Designing a minibinder for a Cunninghamellaceae recombinase-domain protein

A phenylalanine on a beta strand marks this binding site, with helices and loops around it. The target is a resolvase/invertase-type recombinase catalytic domain-containing protein from Cunninghamellaceae, possibly just one domain of it. All structures here are computed, and every verdict on binding is drawn from their interfaces, not from measurement.

Target: MSRPMTTVGYARKSPGKERFDARCSLLRKLVKRLEDRGLCTKVFISPSSQSDEPIMLRDEKKDNSMFLASISSCMGDMKNFRAMLNKKFKPVRLVVIDYAGLSTEPNDVRGFFRQYPQIKELVIDHGLTFEVIDRGDLLDNDDVLSRFDCRTSPKHRSA

Starting binder: SRYRTYYVRASSPDGFEDTYPVLRRTPEGEELDVAEALASWYARGLRRRLRRDDDDDDDDDDGDIVIEVYEIERDSRSRRRRLLGSRRLRRRR

Folding the sequences together gives this model.
Amino acid sequence: MSRPMTTVGYARKSPGKERFDARCSLLRKLVKRLEDRGLCTKVFISPSSQSDEPIMLRDEKKDNSMFLASISSCMGDMKNFRAMLNKKFKPVRLVVIDYAGLSTEPNDVRGFFRQYPQIKELVIDHGLTFEVIDRGDLLDNDDVLSRFDCRTSPKHRSA
Amino acid sequence: SRYRTYYVRASSPDGFEDTYPVLRRTPEGEELDVAEALASWYARGLRRRLRRDDDDDDDDDDGDIVIEVYEIERDSRSRRRRLLGSRRLRRRR
Repeated sequence: MSRPMTTVGYARKSPGKERFDARCSLLRKLVKRLEDRGLCTKVFISPSSQSDEPIMLRDEKKDNSMFLASISSCMGDMKNFRAMLNKKFKPVRLVVIDYAGLSTEPNDVRGFFRQYPQIKELVIDHGLTFEVIDRGDLLDNDDVLSRFDCRTSPKHRSA
Repeated sequence: SRYRTYYVRASSPDGFEDTYPVLRRTPEGEELDVAEALASWYARGLRRRLRRDDDDDDDDDDGDIVIEVYEIERDSRSRRRRLLGSRRLRRRR
């Protein structure tokens, strides 16, 4: 039998130049999608984090209180999500929108799942299709993990 | 184990019907266990979402929501749905 899990949504947006109200509107759409499609009962956001920023560093030195007040259904940012994980022993199903909604660094994804053993599943909302990835695959299956590296363009200007 | 597609169908008599394809790597022989887990997740999640919308009155005008999880069998004659699991959501107090 399956164990009951808390279904938690997480969304991020890259830093950008749009006004605060516009960014809040975009974040609200992501939160609503996680609630409605992902059936998330708790949702956390990183309002301004690059997809390649180490997951465990996100929001650590930021005051997101204005964003969180504007998006009242959110439970907090990544700091708050990690705090919840440190306090609770109940299994978690994590839902994100696309791979980049979590991270474009495969080793970051693996490290995050190693750090928090209670996260048993990762669900990717691809729009038309959901993909469910077991924790074991994230830890042990490099083919599955490599899918998070979805920006594989050559770097020509770093020389 | 290999990737399998599970179709999660949620429907209600007075509501909208939708079907969600779910890709999940599944060890051989565990298909029914995976389907049961999917049905349980969607049933619990939908129940919670519906309670958020109308929970004060114990209003039970909503029809039952049926959650079905199935695969599509391939044979020489037709593509058939093979039901792997189901749940029925009744109004709860």

The 93-residue binder meets the target mainly through its second strand and first helix. Each design mutates the working design, meaning the best binder so far, and is compared with it.

1. Q: Binder R25, on the second strand, only grazes target V132, D134, D137, N141 and V144. Does R25V show enhanced predicted affinity over the starting design?

A: No, it is greatly diminished. The variant finds no reliable pose. A long, positive side chain may matter beside these aspartates even without close contact.

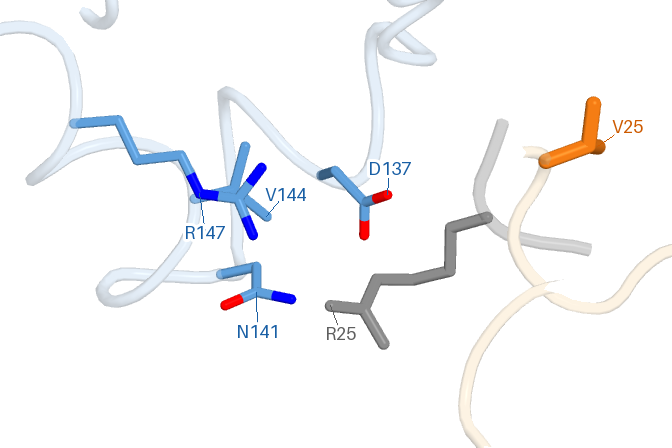
R25V overlaid on the earlier pose near target D137, N141, V144 and R147, with the old side chain gray, the new one orange and target residues blue. Here and below, any dashes link polar atoms that lie close in one sampled model; the text counts only contacts that most of the models share.

2. Q: Binder R24, on the same strand, forms salt bridges with target E121 and D134 and rests against V132. Would R24N make the binder stick better in the model?

A: No, predicted binding is much worse. No dependable pose emerges, probably because short, neutral asparagine cannot pair with the acidic residues.

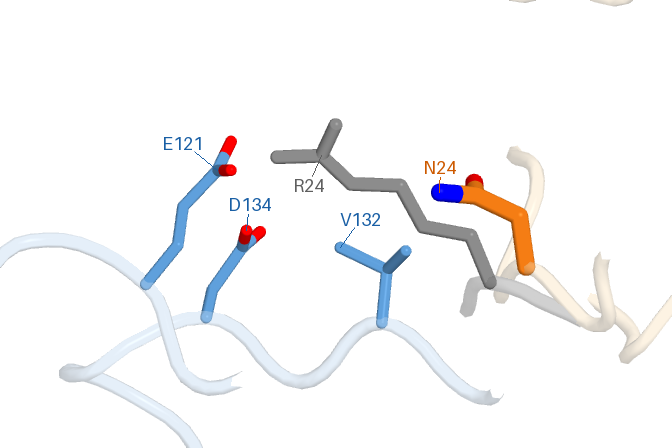
R24N with target E121, V132 and D134.

3. Q: Binder R48, in the first helix, lies against target T41. True or false: R48E would cost some predicted binding.

A: False; it is retained. Glutamate also lies against T41, suggesting that charge matters little here. The starting design stays.

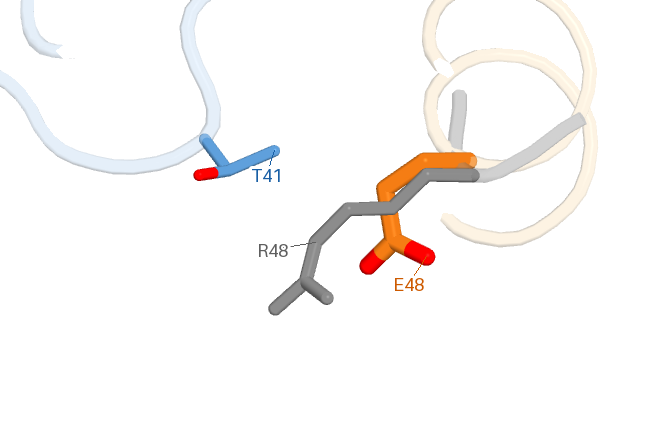
R48E with target T41.

4. Q: Binder L23 pairs with the target's strand through backbone hydrogen bonds to F130 and V132. Does L23F enhance computed affinity?

A: No, it is diminished. The backbone bonds persist and the ring adds contact with target E131, so the contacts do not explain the loss.

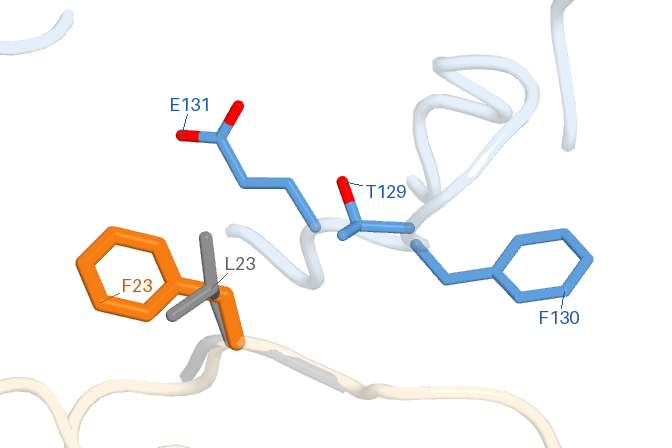
L23F with target T129, F130 and E131.

5. Q: Binder R24 still bridges to target E121 and D134 and touches V132. Is R24K expected to tighten binding?

A: Yes, predicted binding improves, and this becomes the working design. Lysine keeps D134 and V132 but gives up E121. Binder V22 gains contact with target V132, while binder Y20 leaves target F130. Set beside R24N, this suggests a need for positive charge, though lysine's advantage over arginine is unclear.

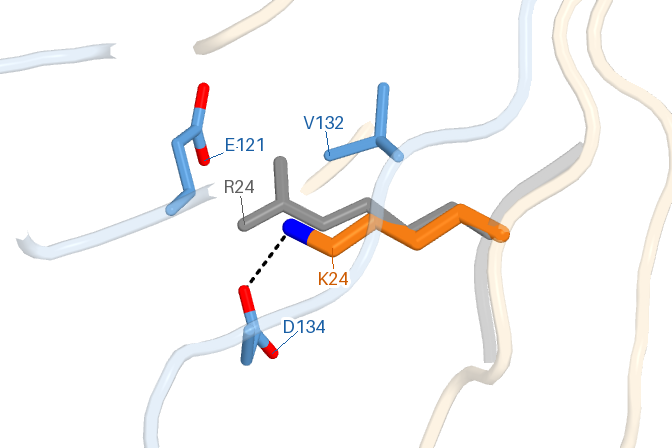
R24K with target E121, V132 and D134.

6. Q: Binder R44, in the helix, leans on target P4. True or false: R44E would cost modelled binding.

A: False; it holds about level. Glutamate just brushes target M5. Binder Y20 and W41 gain contacts, while binder V22 loses target V132 and binder R25 loses a salt bridge to target D137. These shifts may cancel out, and the mutation is dropped.

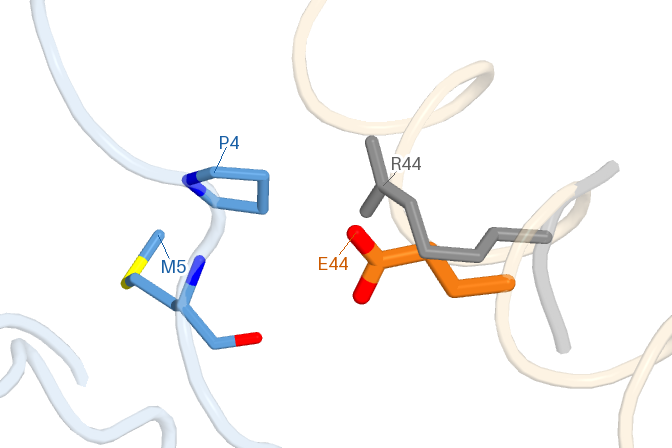
R44E with target P4 and M5.

7. Q: Binder Y42, in the helix, sits against target L39. Does Y42R show enhanced predicted affinity?

A: No, it falls sharply. The model cannot place the binder with confidence. A charged, flexible side chain is probably a poor substitute for a ring on this hydrophobic surface.

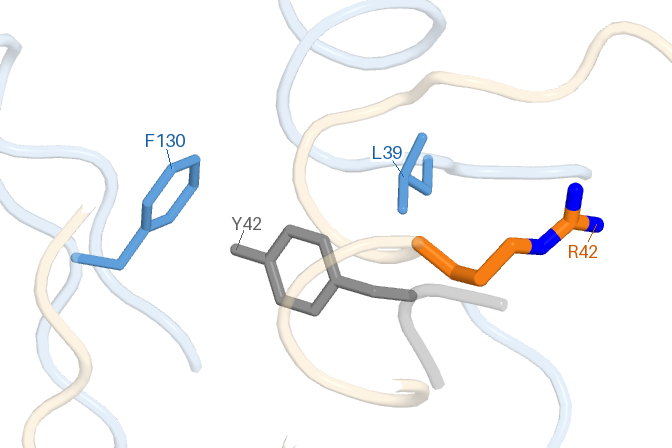
Y42R overlaid on the earlier pose near target L39 and F130.

8. Q: On the binder's strand, P21 touches target T129 and bonds to the F130 backbone, while V22 touches target V132. In its helix, R49 hydrogen-bonds to the target D36 backbone. Would P21Q+V22M+R49Y improve predicted binding?

A: No, it becomes much worse. Q21 keeps proline's contacts, M22 merely skims F130, and Y49 rests on D36 without the hydrogen bond. Binder K24 gains a salt bridge to target E121. Looser strand packing may contribute, but no single mutation can be blamed.

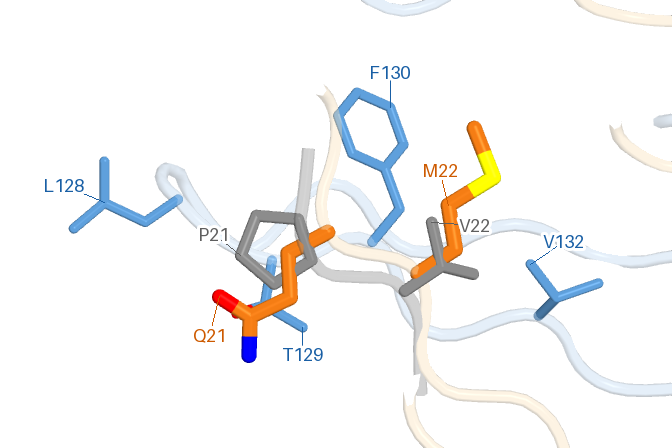
P21Q and V22M with target L128, T129, F130 and V132.

9. Q: Binder R44 contacts target P4. True or false: R44A would sacrifice computed binding.

A: False; it is retained. Alanine has no lasting target contact, while binder Y20 regains target F130 and binder W41 packs against and hydrogen-bonds to target G38. As with R44E, the arginine looks dispensable. The working design is unchanged.

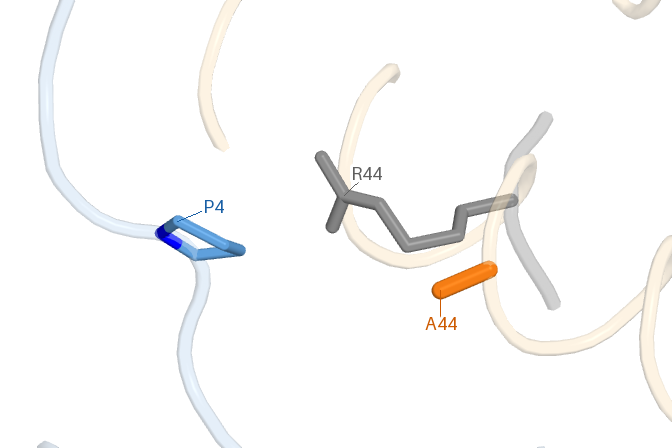
R44A with target P4.

10. Q: Binder L23 pairs with target F130 and V132 and touches E131. Binder R25 bridges to target D137, and binder R48 meets target T41. Does L23A+R25W+R48Q enhance predicted affinity?

A: No, it is greatly diminished. The pose shifts. A23 keeps only the backbone bonds, W25 trades the salt bridge for contact with target V144, and Q48 hardly reaches T41. Losing the charge at position 25 is a plausible cause, given R25V, but is not isolated here.

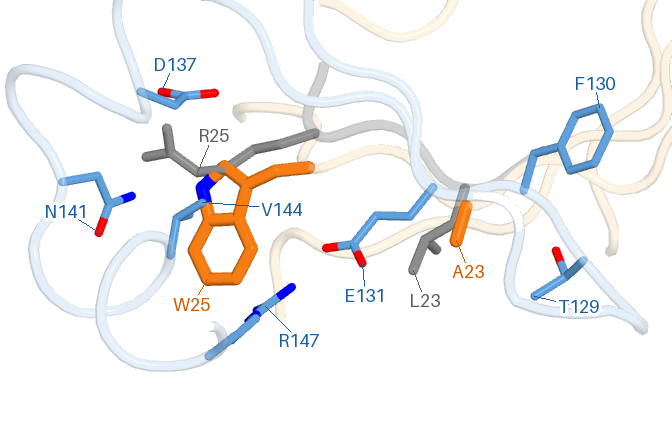
L23A and R25W with target T129, F130, E131, D137, N141, V144 and R147.

11. Q: Binder D18, on the strand, has no stable target contact. Binder Y42 touches target L39, and binder R44 touches target P4. Would D18H+Y42F+R44D make the modelled binder stick better?

A: Yes, predicted binding improves, and all three mutations join R24K in the working design. F42 reaches target F130 as well as L39, while H18 and D44 make no steady contact. Binder Y20 and W41 gain the same contacts as with R44A, and binder R49 loses its bond to the target D36 backbone. A fully nonpolar ring may suit the L39 and F130 patch, but the credit belongs to the set.

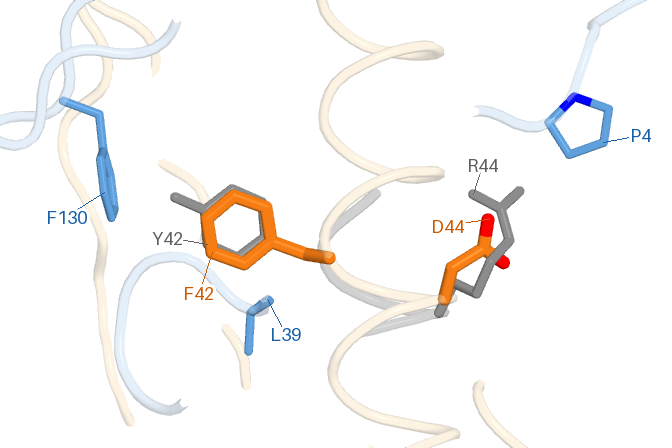
Y42F and R44D with target P4, L39 and F130.

12. Q: Binder R49 now hydrogen-bonds to the target E35 backbone and packs against D36, forming a salt bridge. True or false: R49N would cost predicted binding.

A: False; it stays about the same. Asparagine only grazes target E35 and L39, so these polar contacts seem to add little, perhaps because water competes for them. The working design keeps R49.

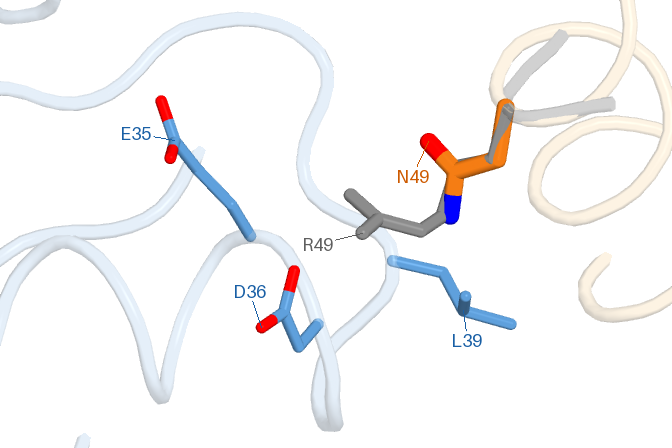
R49N with target E35, D36 and L39.

13. Q: Binder R25 forms a salt bridge with target D137. Does R25K show enhanced computed affinity?

A: No, it is comparable, and R25 stays. Lysine only brushes target V132, D137 and N141. Together with R25V, this suggests that nearby positive charge matters more than a particular salt bridge.

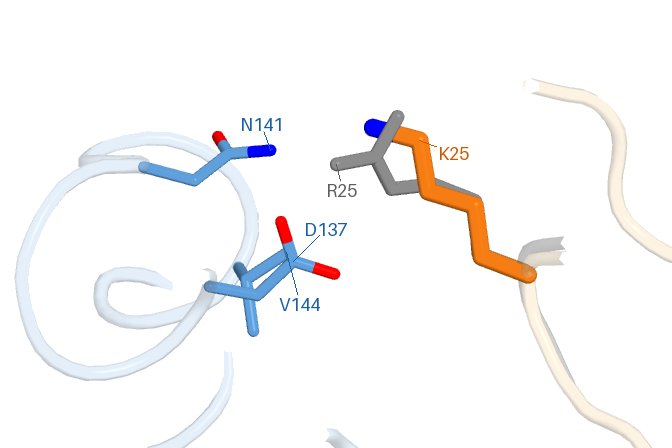
R25K with target D137, N141 and V144.

14. Q: Binder T19, on the strand, has no persistent contact with the target. Is T19I expected to strengthen binding?

A: No, predicted binding stays roughly where it was. Isoleucine makes no steady contact either, so its extra hydrophobic surface presumably goes unused. It is not kept.

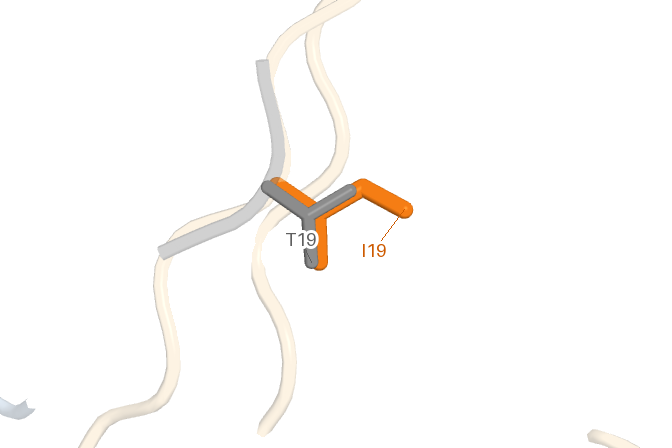
T19I, with no target residue close enough to draw.

15. Q: Binder L38, in the helix, just reaches target V132. True or false: L38F would cost modelled binding.

A: False; it is retained. The ring settles against V132, and binder L23 picks up target T129. There seems to be room for the bulk but no clear benefit, so L38 stays.

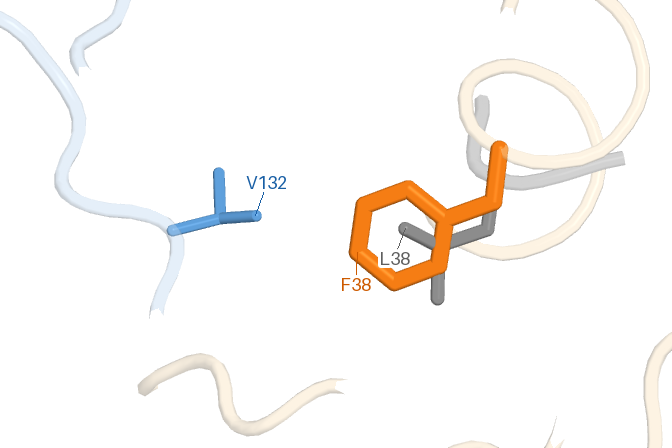
L38F with target V132.

16. Q: Binder L23 pairs with target F130 and V132. In the binder's helix, G45 skims target L39 and L46 packs against it. Does L23I+G45L+L46F enhance predicted affinity?

A: No, it is greatly diminished. I23 keeps the backbone bonds and L45 presses on L39, but F46 scarcely reaches it. Binder W41 loses target F130, and binder R49 loses its packing and salt bridge with target D36. Bulk at position 45 may push the helix away, though the mutations are not tested separately.

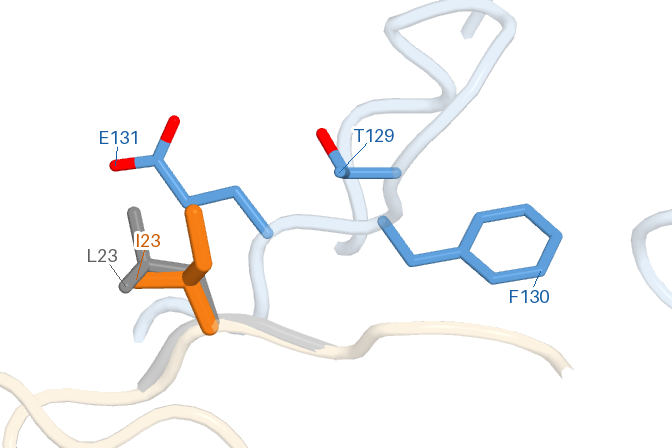
L23I with target T129, F130 and E131.

The best design overall is design 11, carrying D18H+R24K+Y42F+R44D. Its interface is confidently modelled, and its predicted binding is far better than the starting design's.

Final binder: SRYRTYYVRASSPDGFEHTYPVLKRTPEGEELDVAEALASWFADGLRRRLRRDDDDDDDDDDGDIVIEVYEIERDSRSRRRRLLGSRRLRRRR

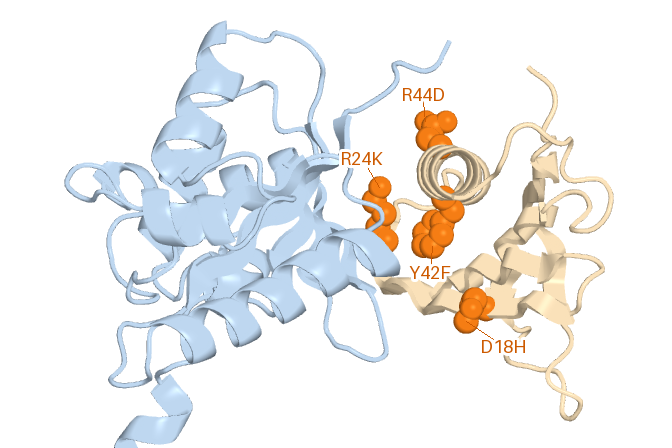
The final complex, with the target pale blue, the binder pale orange and side chains that differ from the start as orange spheres.

What does this target want? The predictions favor a binder strand whose P21 and L23 pair through their backbones with target F130 and V132, with binder Y20 and V22 packing alongside. They favor leucine at position 23, since every design replacing it fares worse. They also favor positive side chains facing target D134 and D137: lysine at binder position 24, and arginine or lysine at 25.

On the helix, the predictions favor an aromatic ring at binder position 42, against target L39 and F130. Binder W41 covers target G38, R93, V123 and F130, and binder Y3 holds target R147, though neither is tested by mutation. Binder positions 19, 38, 44, 48 and 49 tolerate the single changes tried.

The predictions disfavor short, neutral side chains at binder positions 24 and 25, arginine at 42 and, less certainly, added bulk at 22 and 45.